# Side chains at the interface of a minibinder and a BlaI/MecI/CopY regulator

The target is a BlaI/MecI/CopY family transcriptional regulator from Pseudomonadota.

Target sequence: MFAEEDRETTARETVQRKVLECLNRFYAIETGMWGDPVSCLMIRTIIKGRIEGRLYDVSSLATYLDLSLATVHRKLKRIEERGYVERRREGRSVRLWPTARVEEILDLNFDQMIETLRRLYKGG

Starting binder sequence: MAEYFILIMEMLEYIAFDMPKEIAEGKASVEDYIEAIKQLLEAMEKYLETGDIEQFKKDLEKI

Structure prediction before any mutation:
Amino acid sequence: MFAEEDRETTARETVQRKVLECLNRFYAIETGMWGDPVSCLMIRTIIKGRIEGRLYDVSSLATYLDLSLATVHRKLKRIEERGYVERRREGRSVRLWPTARVEEILDLNFDQMIETLRRLYKGG
Amino acid sequence: MAEYFILIMEMLEYIAFDMPKEIAEGKASVEDYIEAIKQLLEAMEKYLETGDIEQFKKDLEKI
Repeated sequence: MFAEEDRETTARETVQRKVLECLNRFYAIETGMWGDPVSCLMIRTIIKGRIEGRLYDVSSLATYLDLSLATVHRKLKRIEERGYVERRREGRSVRLWPTARVEEILDLNFDQMIETLRRLYKGG
Repeated sequence: MAEYFILIMEMLEYIAFDMPKEIAEGKASVEDYIEAIKQLLEAMEKYLETGDIEQFKKDLEKI
């Protein structure tokens, strides 16, 4: 009676593959919003810092993401030029804040994100 | 919208990377995996109707 165990393993692998495909499509939508995968990680981290009340500066962002300061400075220049992040002085530190532009971009891509998830469930 | 987006990404990553380990360990089933996806979608749709981010958080905690 190998069929039941093989069926369970095959079913798990099928769902896992579909979930990973969905996640990759989400990352592609995110890359389309912010430009490249490293910028996506940086912007998500900056947003989470704002939400949690633990704002990052350049150094702490680089440490958290395990990126060189040079990489972070270069990417932040582009991210700031595009209007997604701004710098604000808070005491002795310059902190990174997401802008209202981020909310606008997320709103524009929201239907695509929802439909990607709906396809995962229906495609199952 | 930013918090909603972060929470969706984190839940989808949990489903993608942590739940398969739980299934391999016998702590969850493939049915639980499918149910988690359904519950995420339902929570997302409910938020679209209500705008209640705190209820969305509570709904995700049940997954």

All structures and binding outcomes here are computed predictions, not laboratory measurements.

## The face of the binder's first helix

Step 1 substitutes F to Y at position 17. The predicted effect on binding, judged against the starting design, is neutral. Either ring rests on target L20 and L23, and the added hydroxyl finds no partner. The binder keeps F17.

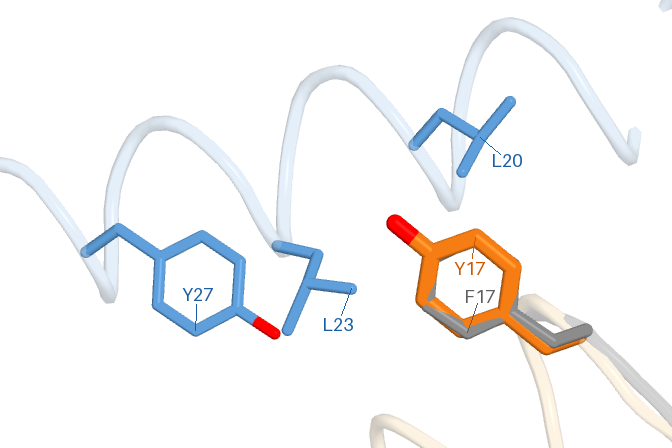
F to Y at position 17, with the old side chain in gray, the new one in orange and target L20, L23 and Y27 in blue. Only one of the repeated predictions is pictured each time, with dashes for its possible hydrogen bonds; the description keeps to bonds found in a majority of the models.

Step 2 substitutes F to Y at position 5, and this variant is predicted to bind tighter than the starting design. Binder F5 sits among target E30, M33, R44, L106 and M113. Tyrosine keeps these neighbours, reaches target I47 and forms hydrogen bonds to target E30 and W34. The gain probably comes from placing a hydroxyl where polar partners are available. Y5 is carried forward.

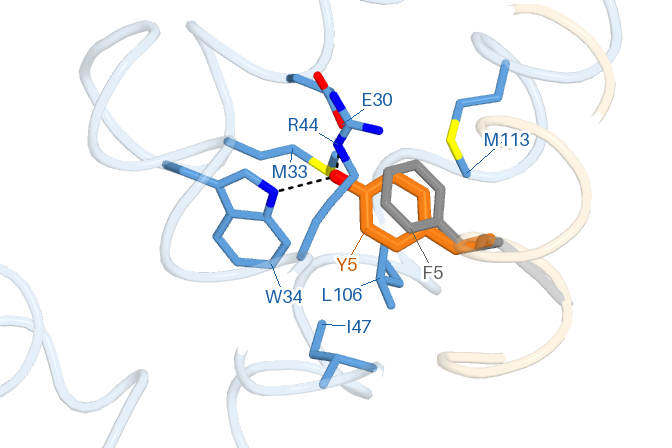
F to Y at position 5, among target E30, M33, W34, R44, I47, L106 and M113.

Step 3 combines Y to S at position 5 with F to Y at position 17. Modelled recognition of the target is far poorer than with the best design so far. Serine loses both hydrogen bonds and touches only target M113, while binder Y17 keeps target L20 but loses L23. Since Y17 alone is neutral in step 1, the emptied pocket at position 5 is the likely cause. Neither substitution is kept.

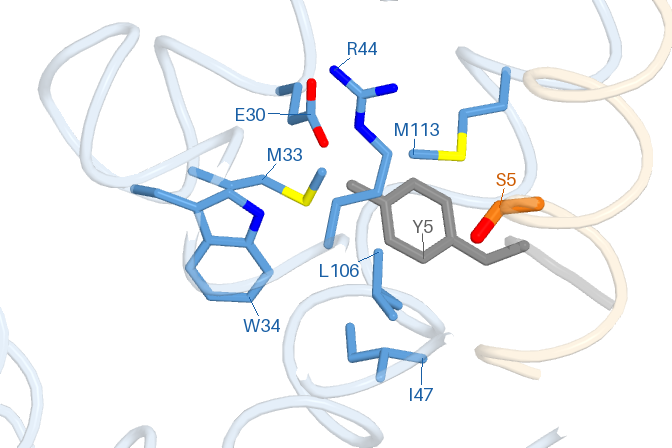
Y to S at position 5, with surrounding target residues including E30, W34 and M113.

Step 4 substitutes E to R at position 10, and predicted binding stays level. Binder E10 forms a salt bridge with target K48, whereas arginine pairs with target E52. With both charges available nearby, one ion pair appears to replace the other. E10 stays.

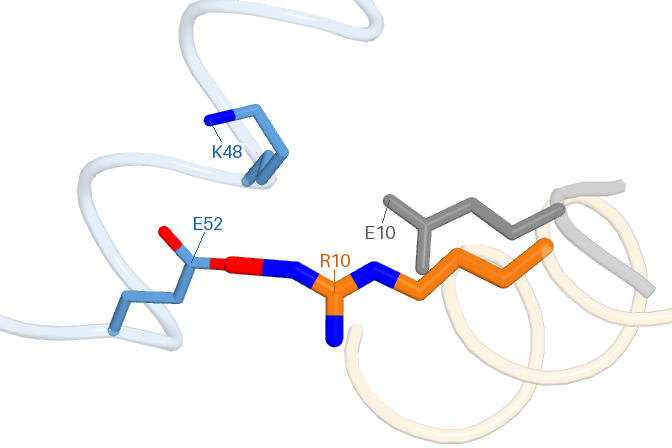
E to R at position 10, beside target K48 and E52.

## Around the target's N-terminal helix

Step 5 substitutes I to L at position 37, in the binder's second helix. The variant is expected to bind about as well as the best design so far. Both isomers lie against target V19 and L120, which suggests that this hydrophobic patch accepts either branching pattern. I37 is retained.

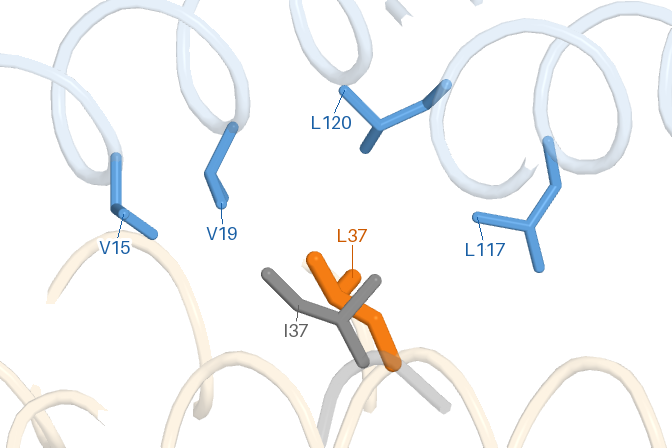
I to L at position 37, with target V15, V19, L117 and L120.

Step 6, P to T at position 20, makes for an essentially unchanged binder in the prediction. Proline and threonine both touch target Q16, so the proline ring seems unnecessary for that contact. The design keeps P20.

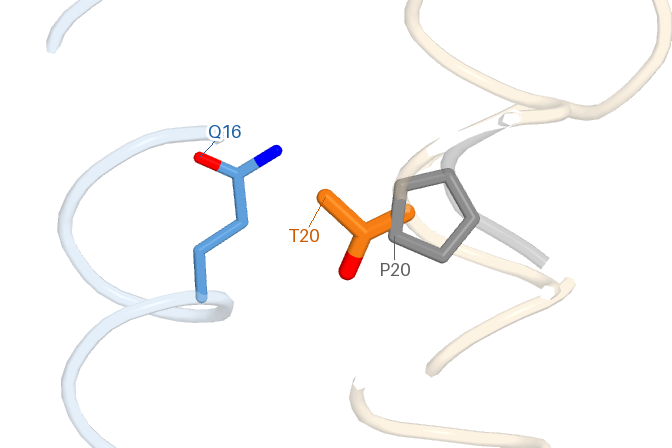
P to T at position 20, next to target Q16.

Step 7 pairs E to Y at position 13 with I to F at position 34. The computed effect, judged against the best design so far, is a reduction in binding. Binder E13 lies against target L23, hydrogen bonds to Y27 and forms a salt bridge with R44, whereas tyrosine holds no lasting contact. Position 34 touches target V15 with either side chain. The lost carboxylate is the likelier explanation, although neither substitution is tested alone. Both are set aside.

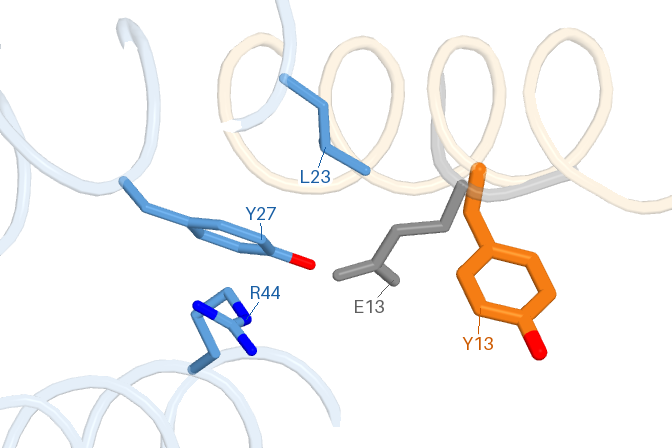
E to Y at position 13, with target L23, Y27 and R44.

## The binder's N-terminus and the adjoining pocket

Step 8 introduces M to W at position 1 and A to W at position 2. This variant is predicted to bind far more weakly than the best design so far. Binder M1 and A2 both make backbone hydrogen bonds to target E103, and both bonds disappear. W1 instead lies across target E103, L106, D107 and F110, with a hydrogen bond to D107, while W2 meets target I47 and P98.

New contacts do not guarantee a better fit. The large rings may disturb how the helix end sits, though their separate effects are unknown. Neither is kept.

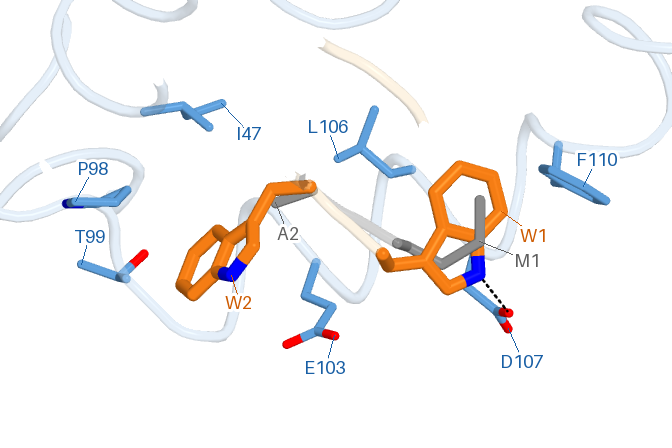
M to W at position 1 and A to W at position 2, with target residues including I47, P98, E103, D107 and F110.

Step 9 substitutes Y to Q at position 5, and modelled recognition is far poorer. Glutamine hydrogen bonds to the backbone of target L106 and touches L106, F110 and M113, but gives up the bonds to target E30 and W34. Taken with serine and phenylalanine, this suggests that the pocket needs a ring to fill it and rewards a polar group at that ring's tip. Y5 stays.

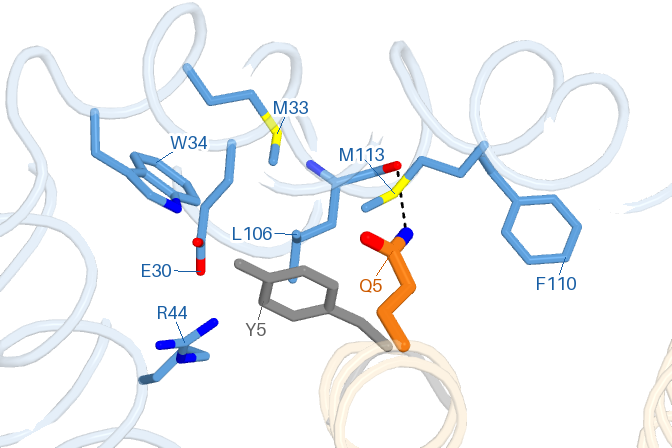
Y to Q at position 5, with target residues including E30, W34, L106, F110 and M113.

## The rim of the interface

In step 10, with K to R at position 38, computed binding holds steady. Both long, positive side chains lean on target Y121, and the guanidinium group adds no new interaction. K38 is retained.

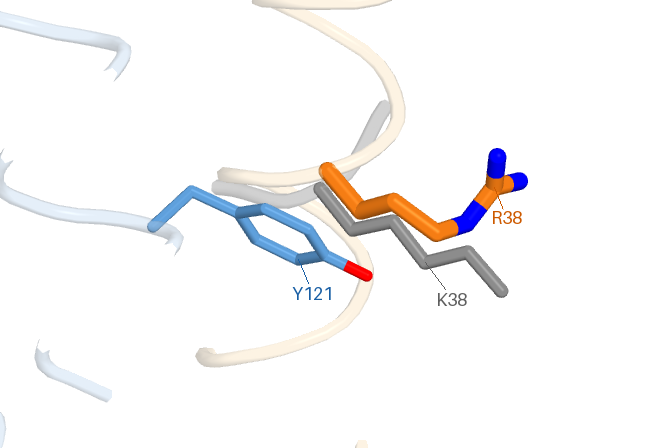
K to R at position 38, beside target Y121.

Step 11 substitutes A to E at position 24, and the binder is expected to bind better than the best design so far. Neither side chain has a persistent contact with the target in this comparison, although binder I8, some distance away, gains one with target L117. The contacts do not clearly explain the result. E24 is carried forward.

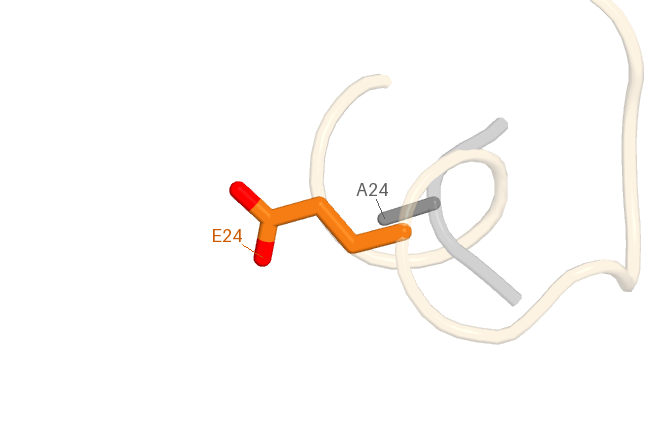
A to E at position 24, with no target residue close enough to be drawn.

## Hydrophobic contacts along both helices

Step 12 joins I to R at position 6 with P to T at position 20, making for a far worse predicted binder. Binder I6 nestles among target R44, I47, K48 and I51. Arginine keeps only K48 of these and pairs with target E52, while binder E10 loses its salt bridge to K48. T20 still touches target Q16 and is neutral alone in step 6. The loss therefore probably lies with R6, whose new ion pair seems a poor exchange for hydrophobic packing. Both substitutions are discarded.

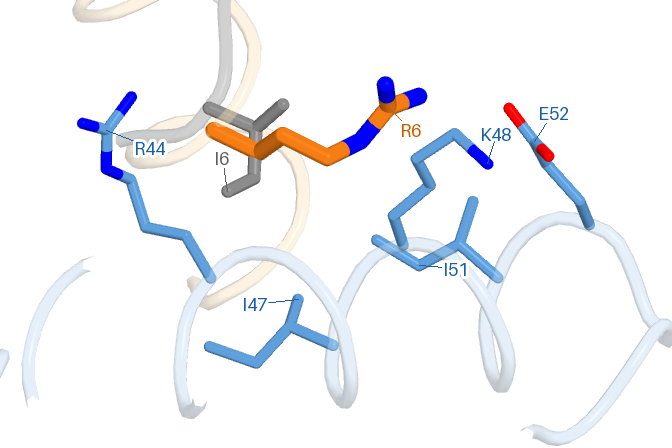
I to R at position 6, with target R44, I47, K48, I51 and E52.

Step 13 combines Y to F at position 4 with M to R at position 44. The predicted effect is a large reduction in binding. Binder F4 keeps the contact with target F110 and adds I114. Binder R44, like methionine, touches target I114 and L117, but it also brings a positive charge close to target R118. Repulsion and a charge on a hydrophobic patch are plausible causes, though a cost from F4 cannot be excluded. Neither substitution is kept.

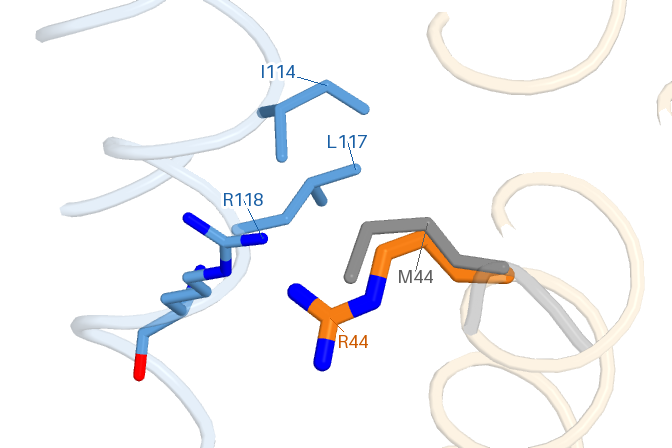
M to R at position 44, with target I114, L117 and R118.

Step 14 substitutes M to V at position 44. The variant and the best design so far are predicted to bind about equally. Valine keeps target L117 but no longer reaches I114, so a smaller side chain seems acceptable here when it is nonpolar. M44 stays.

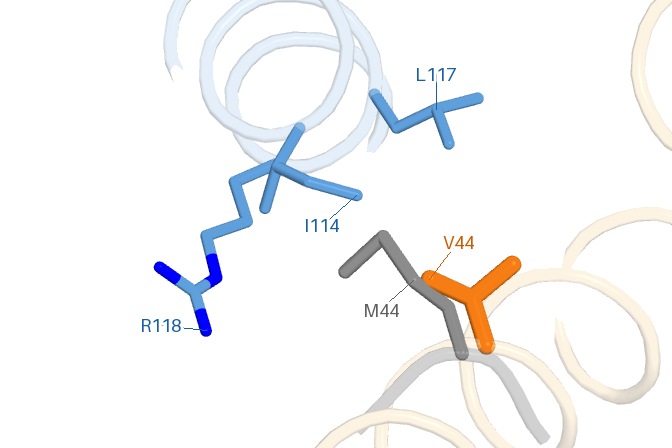
M to V at position 44, with target I114, L117 and R118.

## The target surface from E103 to I114

Step 15 substitutes M to F at position 1, and modelled recognition is far poorer. The ring settles against target L106, F110 and M113, the backbone hydrogen bond to target E103 is lost, and binder Y5 loses touch with target I47. As in step 8, an aromatic first residue may shift the start of the helix. The substitution is dropped.

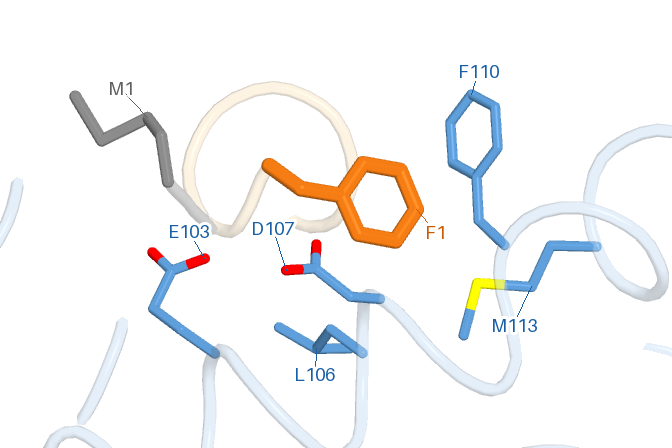
M to F at position 1, with target E103, L106, D107, F110 and M113.

In step 16, with M to S at position 1, predicted binding rises. Serine only grazes target E103, L106, D107 and F110. It too lacks methionine's backbone hydrogen bond in this comparison, so that bond alone cannot explain the ranking. Elsewhere, contacts shift both ways: binder Y33 gains target V19, for example, while binder I8 loses target L117. A small first residue may simply let the helices settle more comfortably. S1 is carried forward.

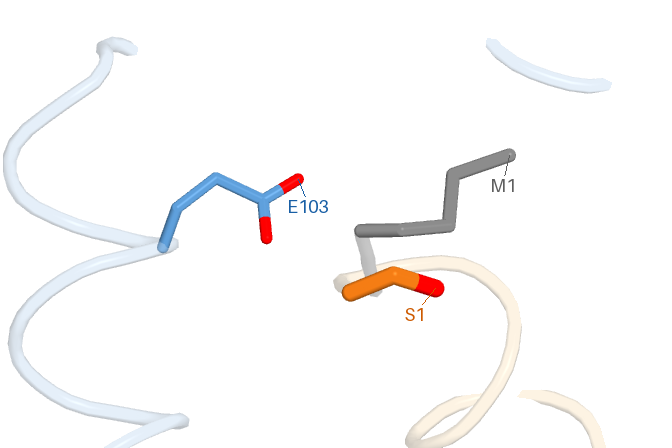
M to S at position 1, near target E103.

Step 17 combines I to L at position 15 with L to K at position 48. The variant is expected to bind better than the best design so far. Position 15 only brushes target V19 in either form. Binder L48 touches target I114, and lysine keeps that contact, adds F110 and forms a salt bridge with D111. Binder Y4 also gains hydrogen bonds to target L106 and D107, while binder A2 loses its bond to E103.

Lysine plausibly suits this site because its hydrocarbon stem covers nonpolar surface while its charged tip reaches an acid, but neither substitution is tested alone. Both are kept.

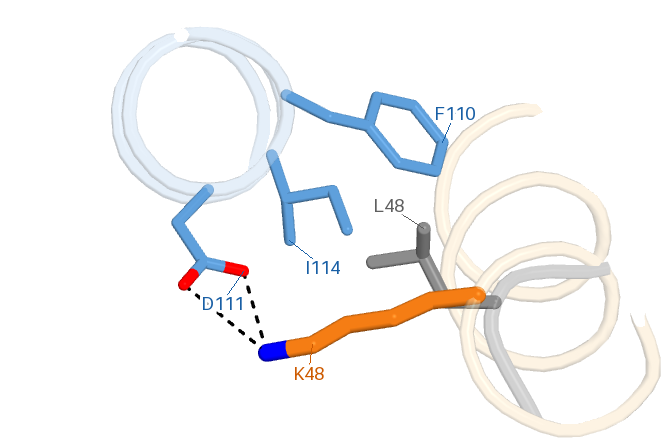
L to K at position 48, with target F110, D111 and I114.

## The interface as a whole

The best design overall carries S1, Y5, L15, E24 and K48, and is predicted to bind far better than the starting design. Its interface is modelled with confidence. In this model, binder S1 makes a backbone hydrogen bond to target E103, and binder E24 forms a salt bridge with target R12, a possible reason for the outcome of step 11.

Final binder sequence: SAEYYILIMEMLEYLAFDMPKEIEEGKASVEDYIEAIKQLLEAMEKYKETGDIEQFKKDLEKI

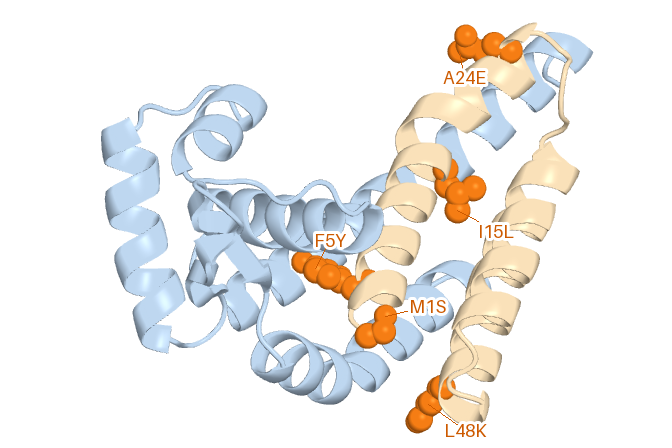
The whole final complex, with the target in pale blue, the binder in pale orange and the side chains that differ from the start as orange spheres.

The predictions favor a binder anchored by tyrosine at position 5, filling the pocket and bonding to target E30 and W34. Paired substitutions also point to a hydrophobic residue at position 6, against target I47 and I51, and to glutamate at position 13, facing target Y27 and R44. Nonpolar side chains suit positions 37 and 44, and either F or Y serves at 17. Around this core, the predictions favor a small residue at position 1, glutamate at 24, and lysine at 48 in company with leucine at 15. Positions 10, 20 and 38 tolerate the alternatives tried.

They disfavor bulky aromatics at the binder's N-terminus and polar side chains without a ring at position 5. Less directly, they argue against arginine at binder positions 6 and 44, and against giving up the carboxylate at position 13.